# Minibinder variants against a demethylmenaquinone methyltransferase

The target is demethylmenaquinone methyltransferase/2-methoxy-6-polyprenyl-1,4-benzoquinol methylase from Actinomycetes.

Target sequence: MAPDKFLGQTKYTMSARVYDAISAEWPVYRAGRIAAVEMLRIQPGMKVLDIGCGTGLNLPLVTRKIGPHGVYVGLDRSPEMLEQAQRKASRQELSNVSLLEADAMEVTSDELTHAIDGAAFDAVIATYALSLMREPRAGFEVAVAASRSGARIAVADMQLPNGLARVFAPLARLACYLGGADITARPWTLVEERCVDVEAASLRGGHIQVRAGRVD

Starting binder sequence: MTLKELEEKLEELIDELDENVDKIAENDPEYIKYQKQIDELHKIIREGDKEIKERLVELYEKIIDIDDEKLAPKLKEFQEVLDEIKKKLQ

Predicted starting complex, target first:
């Protein structure tokens, strides 16, 4: 057993913000968040679900667009991550943020929609989250079930870069190792399978794949 | 510096990055211009509007490029702290 696996699992007490910095806000990965949020075509008043929201890196991007009459619901299984997301929402004095501690593979659509009084979500975003799940399809489908007909869903995630973009591979492998992500999962293909009017972006030499589409 | 001190410095840099991102979107005139164009195209786009989709991709790339350029100095500082943390975890 390698010592670095040991450090990546239970003895490593890195703060949620440091973990987030390693895995998500390096400039390579922020591009995918921007693209995913833009491809959702968010309008004021929308109700948006963020699957695997972590420390809330999408939160300011989404709340800026939905405005005070919309609702952001963030889902993550880690209470430590959600504590940081709540701090981010509090610093921005946002009252239209709801954070739910749950496993996306176990949560029901009713539990998700309870935060919006039983309504349906207008948009769903998952950035660098579905590749962390043992069953990405389960997390994706519960979000679909919680969404209205015609809702837009955007997924951004990573794969090993090709060609000249191989310079990013060590960072990608480190992020996957520390976060437990499956770099071969390709969860954006669930959008291609399940949605219509699909938009695609391939960023950072193919390392970051973004797909957004409308649930039919 | 100790690992705890490096983590505190990294958290400080994250706060500064968050603030800088907000300042770019609020204050950079080219960012604001492109964001307005994105917003207007989102209101009128229809299924099958290939030309509008292509223009949107160009605009997404432009705001990403502005973001990359404006954040580069702080991200370099961030990377240097991250590299030192990686060294201590070896």
């Amino acid at each position: 057993m390698a010592p670095d696996k040991f450090l990546g699992q239970t003895k490593y007490t890195m703060s949620a913000r440091v973990y987030d910095a390693i895995s998500a806000e390096w400039p390579v990965y922020r591009a995918g968040r921007i693209a995913a949020v833009e491809m959702l075509r968010i309008q004021p008043g929308m109700k948006v679900l963020d699957i695997g929201c972590g420390t809330g890196l999408n939160l300011p991007l989404v709340t800026r667009k939905i405005g005070p009459h919309g609702v952001y619901v963030g889902l993550d299984r880690s209470p430590e991550m959600l504590e940081q997301a709540q701090r981010k929402a509090s610093r921005q004095e946002l009252s239209n943020v709801s954070l739910l501690e749950a496993d996306a593979m176990e949560v029901t659509s009713d539990e998700l929609t309870h935060a919006i009084d039983g309504a349906a979500f207008d948009a769903v975003i998952a950035t660098y989250a579905l590749s962390l799940m043992r069953e990405p399809r389960a997390g994706f489908e519960v979000a679909v079930a919680a969404s209205r007909s015609g809702a837009r869903i955007a997924v951004a995630d990573m794969q090993l870069p090709n060609g000249l973009a191989r310079v990013f591979a060590p960072l990608a492998r480190l992020a996957c190792y520390l976060g437990g992500a499956d770099i071969t999962a390709r969860p954006w293909t669930l959008v291609e399978e399940r949605c219509v009017d699909v938009e695609a972006a391939s960023l950072r030499g193919g390392h970051i794949q973004v797909r957004a589409g409308r649930v039919d | 510096m100790t690992l705890k001190e490096l983590e505190e410095k990294l958290e400080e840099l994250i706060d500064e990055l968050d603030e800088n991102v907000d300042k770019i979107a609020e204050n950079d005139p080219e960012y604001i211009k492109y964001q307005k164009q994105i917003d207007e195209l989102h209101k009128i786009i229809r299924e099958g509007d290939k030309e509008i989709k292509e223009r949107l991709v160009e605009l997404y790339e432009k705001i990403i490029d502005i973001d990359d350029e404006k954040l580069a100095p702080k991200l370099k500082e961030f990377q240097e702290v991250l590299d030192e943390i990686k060294k201590k975890l070896q």

All structures and effects here are computed predictions, unconfirmed by experiment.

## Helices 1 and 3 at target Val18, Trp26 and Pro27

The first step changes binder Leu10 to Phe and Leu75 to Ala, for a large predicted loss against the starting design. Leu10, on binder helix 1, originally rests against target Val18, and Leu75, on helix 3, against target Pro27. The variant cannot be placed reliably on the target, so crowding by the ring and a gap left by alanine are both only possibilities. The starting design remains the template, the best design so far, on which each step is built and judged.

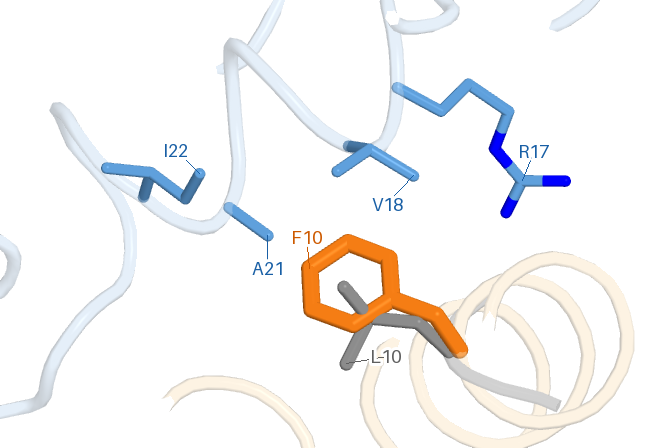
Binder Leu10 to Phe, laid onto the template's pose, with the old side chain gray, the new one orange and target Arg17, Val18, Ala21 and Ile22 blue. The close-ups each come from a single predicted structure, whose polar contacts are dashed; the discussion ignores those that don't recur across predictions.

Changing binder Leu75 to Val alone gives a large predicted gain. Where leucine meets target Pro27, valine lies against target Trp26, whose flat ring may suit the shorter, branched side chain. Elsewhere, binder Asp15 gains a salt bridge to target Arg91, while some packing is lost, including binder Glu7 on target Val18. Val75 enters the template.

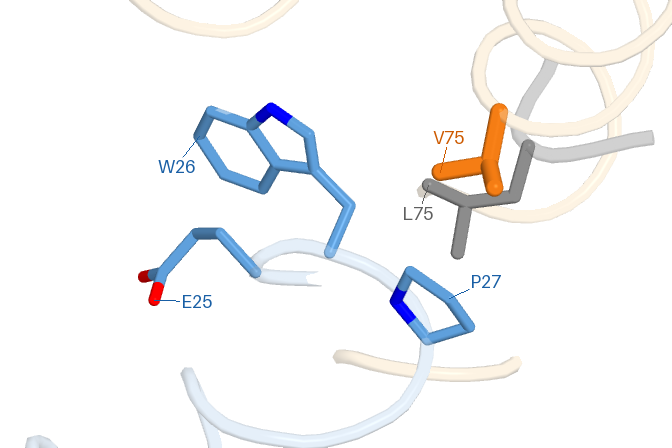
Binder Leu75 to Val, with target Glu25, Trp26 and Pro27.

Together, the binder replacements Leu10 to Val, Arg46 to Asp and Asp68 to Pro are predicted to weaken binding greatly. In the template, Leu10 touches target Val18, Arg46 grazes target Asp197, and Asp68 forms a salt bridge with target Arg204. No dependable pose emerges for the variant. Proline cannot keep that bridge and may distort helix 3, but its effect is not separable from the others.

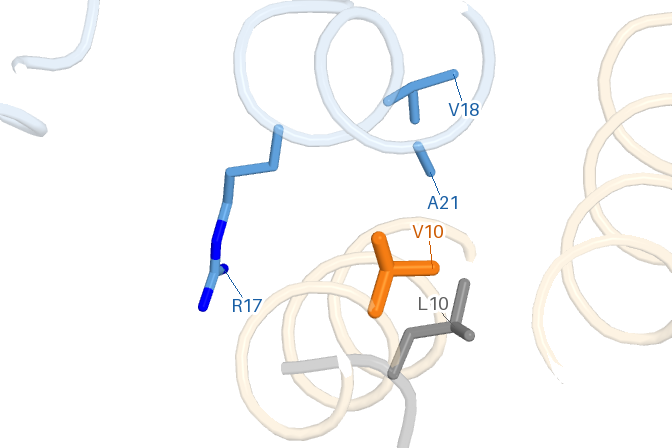
Binder Leu10 to Val, with target Arg17, Val18 and Ala21.

## Helix 2 at target Glu38 and Arg41

With binder His42 to Glu, the design comes out far behind in the prediction. The histidine hydrogen-bonds to the backbone of target Glu38 and leans on target Arg41. The variant's placement is uncertain, but a charged glutamate cannot donate a hydrogen bond and may be repelled by target Glu38.

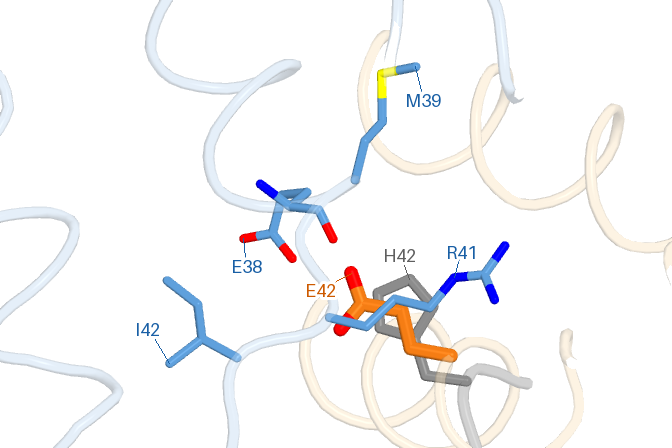
Binder His42 to Glu, laid onto the template's pose, with target Glu38, Met39 and Arg41.

## The charged and nonpolar faces of helices 1 and 3

The next step combines binder Asp18 to Trp, Asp68 to Tyr and Leu89 to Ile, and the predicted effect is strongly negative. Asp18 and Asp68 pair with target Lys88 and Arg204 respectively, and Leu89 touches target Leu7. Trading both acids for bulky neutral rings is a plausible cause, though there is no trustworthy model of the new complex to check.

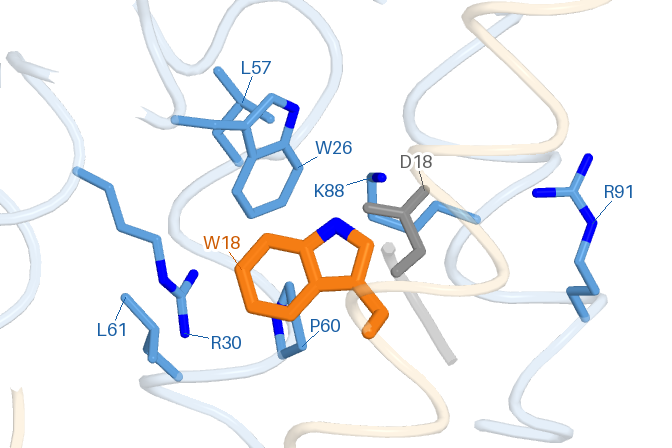
Binder Asp18 to Trp, laid onto the template's pose, with target Trp26, Pro60, Lys88 and Arg91.

Binder Ile14 to Lys underperforms in silico by a wide margin. Isoleucine sits among target Arg17, Val18 and Ala21, whereas lysine only brushes target Gln84. Charge may be the difficulty: nearby binder Asp15 and Asp18 pair with target Arg91 and Lys88, so this stretch of helix faces an already positive surface.

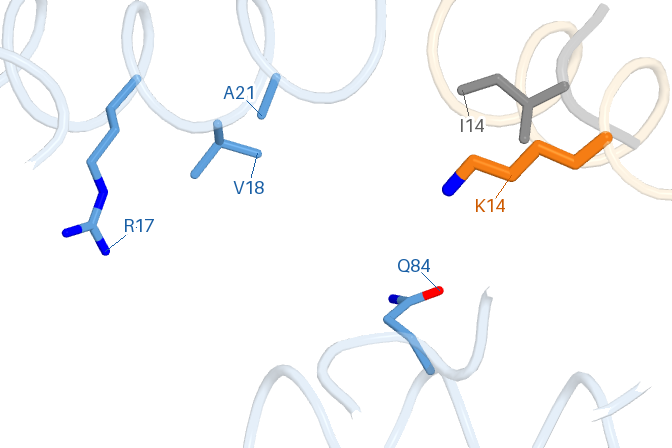
Binder Ile14 to Lys, with target Arg17, Val18, Ala21 and Gln84.

Changing binder Phe78 to Asp and Gln79 to Glu brings a large predicted loss. Phe78 covers target Ala21, and Gln79 just reaches target Pro27. The variant finds no convincing position on the target. Adjacent carboxylates probably suit this nonpolar patch poorly, since they would shed water without a compensating partner.

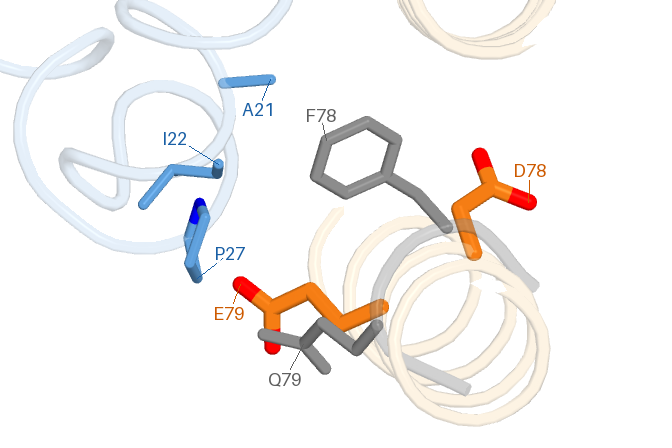
Binder Phe78 to Asp and Gln79 to Glu, laid onto the template's pose, with target Ala21, Ile22 and Pro27.

## Helix 2, the adjoining loop and helix 3

On its own, binder His42 to Asn is predicted to weaken binding sharply. Asparagine stays against target Arg41 and even hydrogen-bonds to it, but gives up histidine's bond to the backbone of target Glu38. This suggests that the backbone bond, or the ring's shape, matters more than simply having a polar side chain here.

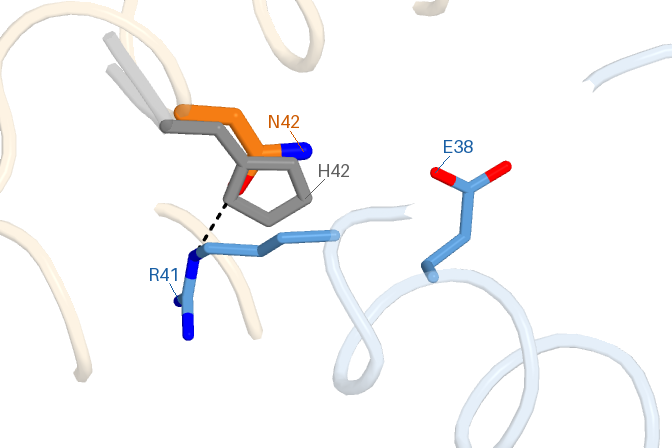
Binder His42 to Asn, with target Glu38 and Arg41.

A variant carrying binder His42 to Leu, Gly48 to His and Asp67 to Ala falls far behind in the prediction. In the template, Gly48 skims target Asp197, while Asp67 forms a salt bridge with target Arg30 and touches target Ile34. Alanine cannot make that bridge, nor can leucine's side chain hydrogen-bond to target Glu38. Either could matter, but the pose is unresolved and no replacement is isolated.

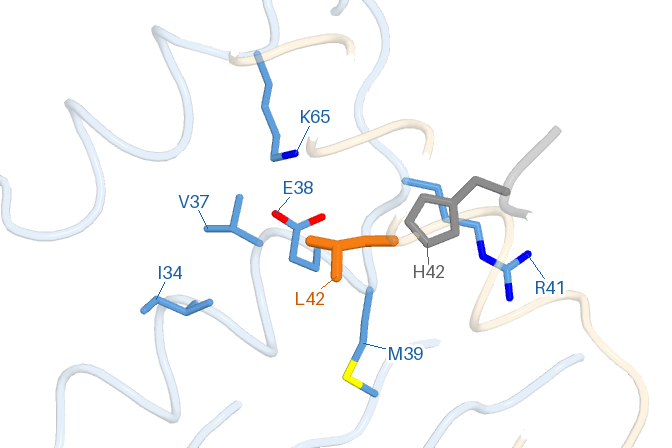
Binder His42 to Leu, laid onto the template's pose, with target Val37, Glu38, Met39 and Arg41.

For binder Glu47 to His with Val75 to Phe, the predicted effect is heavily negative. In the loop, His47 gains a hydrogen bond to target Asp197 but lacks glutamate's salt bridge to target Arg214. Phe75 keeps valine's contact with target Trp26 and adds target Pro27, while binder Leu71 loses its hold on that tryptophan. The larger ring may displace its neighbour, although the loop replacement could also be responsible.

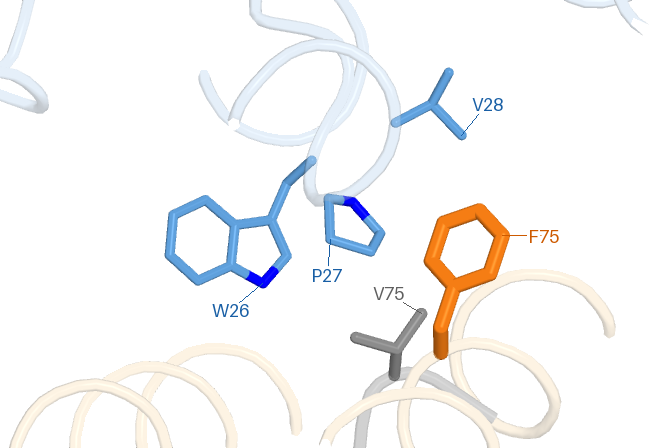
Binder Val75 to Phe, with target Trp26, Pro27 and Val28.

Combining binder His42 to Lys, Glu47 to Arg and Asp67 to Tyr produces a steep predicted loss. The original residues bond to the backbone of target Glu38, to target Arg214 and to target Arg30, respectively. The new contacts cannot be read with confidence, but removing acids from beside arginines while adding positive charge probably spoils the electrostatic match.

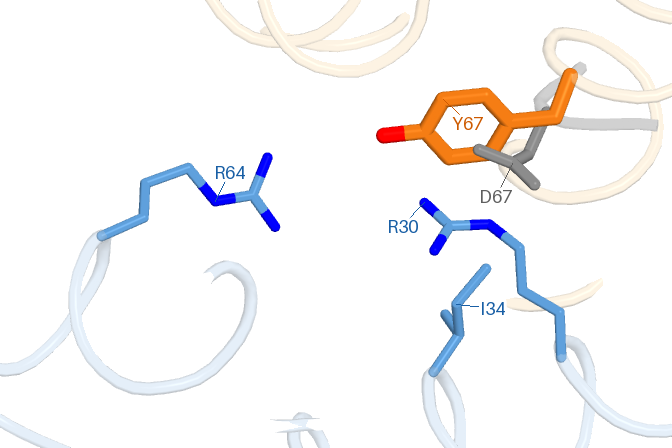
Binder Asp67 to Tyr, laid onto the template's pose, with target Arg30, Ile34 and Arg64.

The pair of binder replacements Glu47 to Asp and Leu82 to Ile is predicted to strengthen binding. Asp47 retains the bridge to target Arg214, despite lying close to the like charge of target Asp197. Leu82 touches only target Ile22, while Ile82 also reaches target Tyr19 and Ser23, and binder Glu7 and Ile85 gain contacts with that tyrosine. The broader packing may explain the gain, though neither replacement is tested alone. Both join the template.

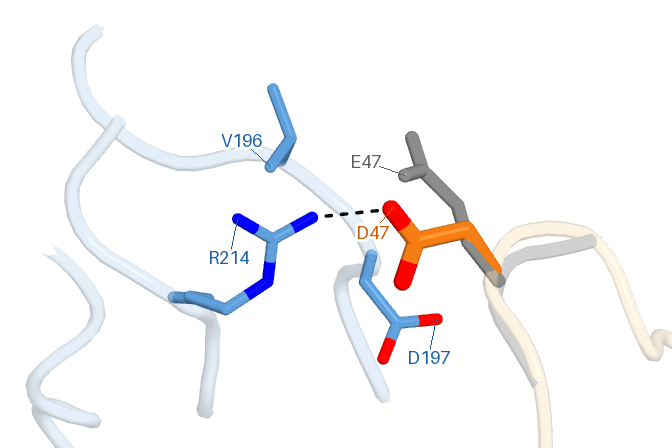
Binder Glu47 to Asp, with target Val196, Asp197 and Arg214.

## Helix 1 along target Arg64, Lys88 and Arg91

Binder Ile14 to Glu leaves the prediction about level. In the current template, isoleucine contacts target Leu7 and Trp26; glutamate instead forms salt bridges with target Lys88 and Arg91. Binder Glu11 also gains a bridge to target Arg91, while binder Asp47 loses its bridge to target Arg214. The new charge pairs seem to offset what is given up, and the template keeps Ile14.

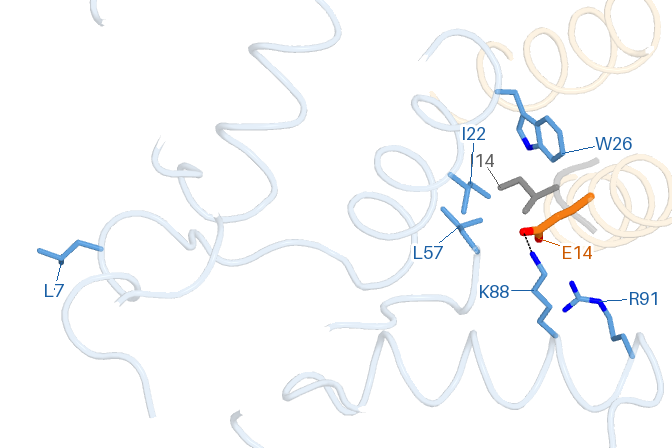
Binder Ile14 to Glu, with target Leu7, Trp26, Lys88 and Arg91.

With binder Asp15 to His and Ile38 to Arg, the design greatly underperforms in silico. Asp15 pairs with target Arg91, and Ile38, on helix 2, has only glancing contact with target Glu38. The variant has no well-defined pose, so the contacts cannot tell whether the missing acid or the added arginine is at fault.

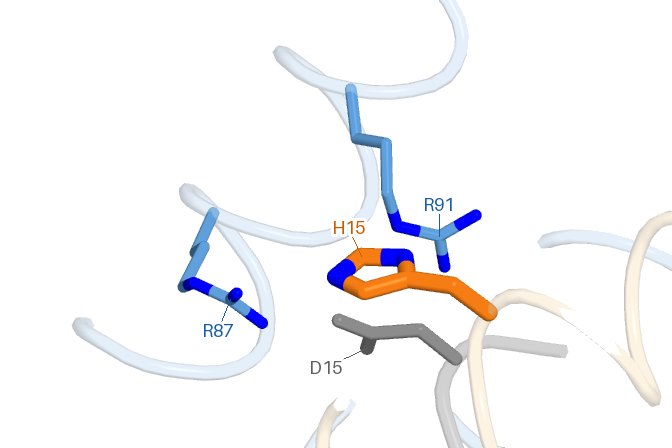
Binder Asp15 to His, laid onto the template's pose, with target Arg87 and Arg91.

A step joining binder Ile14 to Glu, Val21 to Ala and Glu26 to Asp comes out ahead in the prediction. Glu14 trades nonpolar packing for a salt bridge to target Lys88. Ala21 gives up valine's contacts with target Pro60, Leu61 and Arg64 and scarcely reaches target Arg30. Asp26 pairs with target Arg64, where Glu26 has no consistent partner. Since Glu14 alone is neutral, the gain appears to need at least one of the other replacements, perhaps through that new bridge. All three pass into the template.

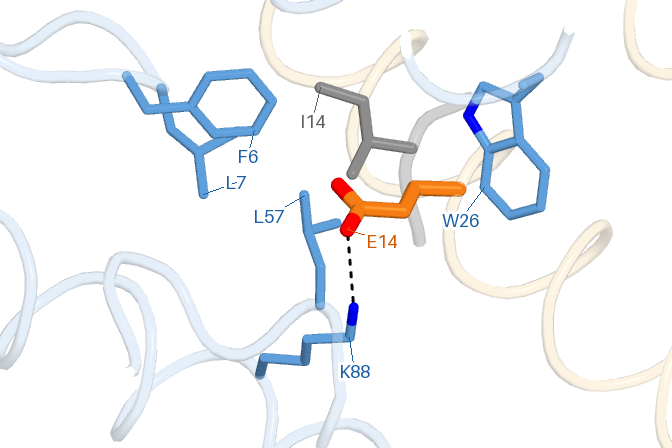
Binder Ile14 to Glu, with target Phe6, Leu7, Trp26, Leu57 and Lys88.

The predicted effect of binder Ala21 to Leu is neutral. Leucine exchanges alanine's faint contact with target Arg30 for packing against target Trp26, but binder Asp67 loses its bridge to target Arg30 and its contact with target Ile34. These changes may cancel, and Ala21 stays.

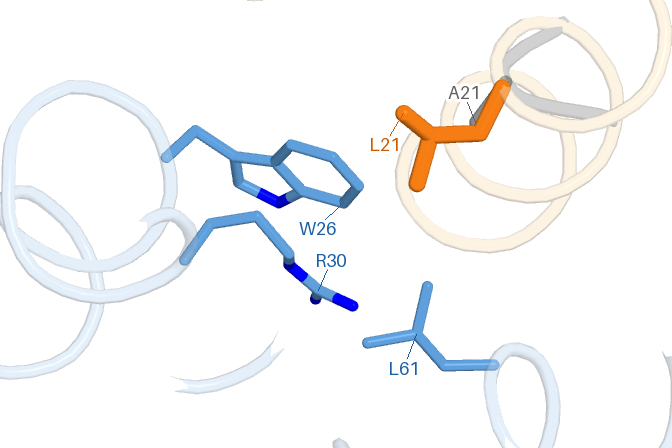
Binder Ala21 to Leu, with target Trp26, Arg30 and Leu61.

## Contacts at target Tyr19, Glu38 and Gln92

Changing binder Gln35 to Met and Leu89 to Met results in a large predicted loss. On helix 2, Met35 still touches target Glu38 but lacks glutamine's hydrogen bond to it. At the tip of helix 3, Met89 lies against target Tyr12, away from leucine's partners, target Ser15 and Tyr19. Binder Tyr60 also loses its hydrogen bond to target Glu199. The missing polar bonds and the shifted packing could each contribute.

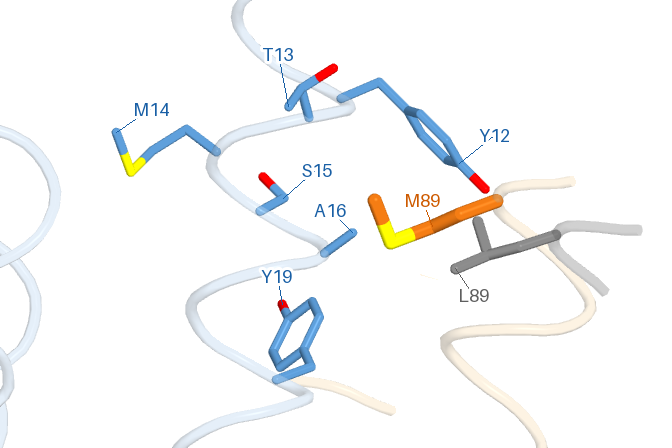
Binder Leu89 to Met, with target Tyr12, Ser15 and Tyr19.

Binder Asp15 to Thr leaves predicted binding essentially unchanged. Aspartate makes a salt bridge to target Arg91 and a hydrogen bond to target Gln92, while threonine only hydrogen-bonds to the arginine. Binder His42 regains its bond to the backbone of target Glu38, and binder Asp47 its bridge to target Arg214, which may compensate. The template retains Asp15.

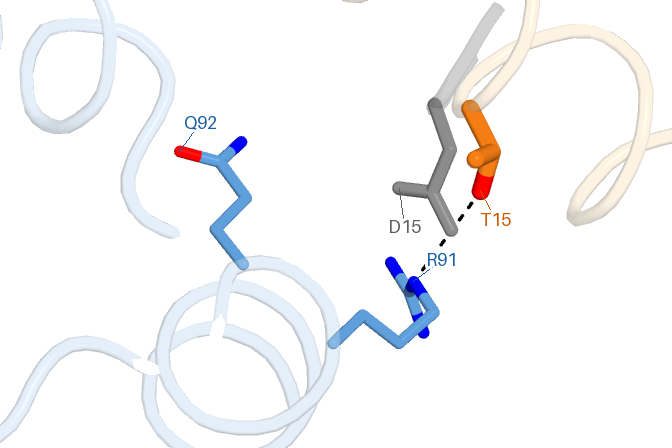
Binder Asp15 to Thr, with target Arg91 and Gln92.

## The whole interface

The best design overall carries Ile14 to Glu, Val21 to Ala, Glu26 to Asp, Glu47 to Asp, Leu75 to Val and Leu82 to Ile. It far outperforms the starting binder in silico, and its interface is modelled with confidence.

Final binder sequence: MTLKELEEKLEELEDELDENADKIADNDPEYIKYQKQIDELHKIIRDGDKEIKERLVELYEKIIDIDDEKLAPKVKEFQEVIDEIKKKLQ

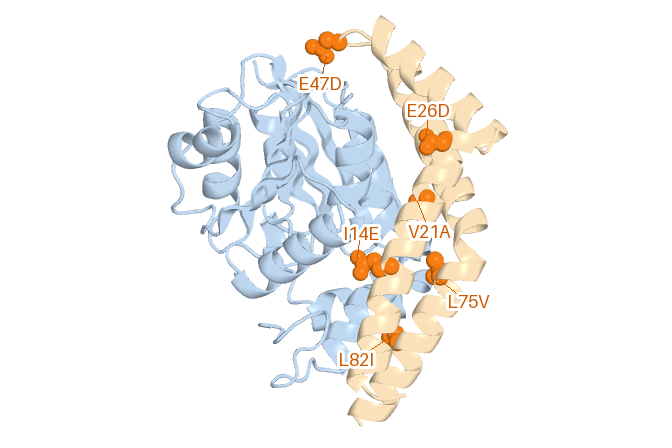
The final complex, with the target pale blue, the binder pale orange and side chains that differ from the start as orange spheres.

The predictions favor a nonpolar binder face over target Tyr19, Ile22 and Trp26, built from binder Leu10, Leu17, Leu71, Val75, Phe78, Ile82, Ile85 and Leu89. Compact, branched Val75 has the clearest support, as the only replacement to give a predicted gain alone. Further along, binder Tyr60, Ile63 and Ile64 cover the target helix from Ala31 to Met39, though these positions are not varied.

They also favor acids opposite the target's basic residues: binder Glu11, Glu14, Asp15 and Asp18 at target Arg87, Lys88 and Arg91; binder Asp22 and Asp26 at target Arg64; and binder Asp67 and Asp68 at target Arg30 and Arg204. Beside target Glu38 and Arg41, the preferred design keeps polar binder Gln35 and His42. There is some freedom at binder position 15, which tolerates threonine, and at 21, which accepts alanine or leucine.

The clearest things to avoid in the binder are lysine at 14 and glutamate or asparagine at 42, each a large predicted loss alone. Acids at 78 and 79, phenylalanine or alanine at 75, and removal of the acids at 18, 67 or 68 also look unfavorable, although that evidence comes only from combined replacements.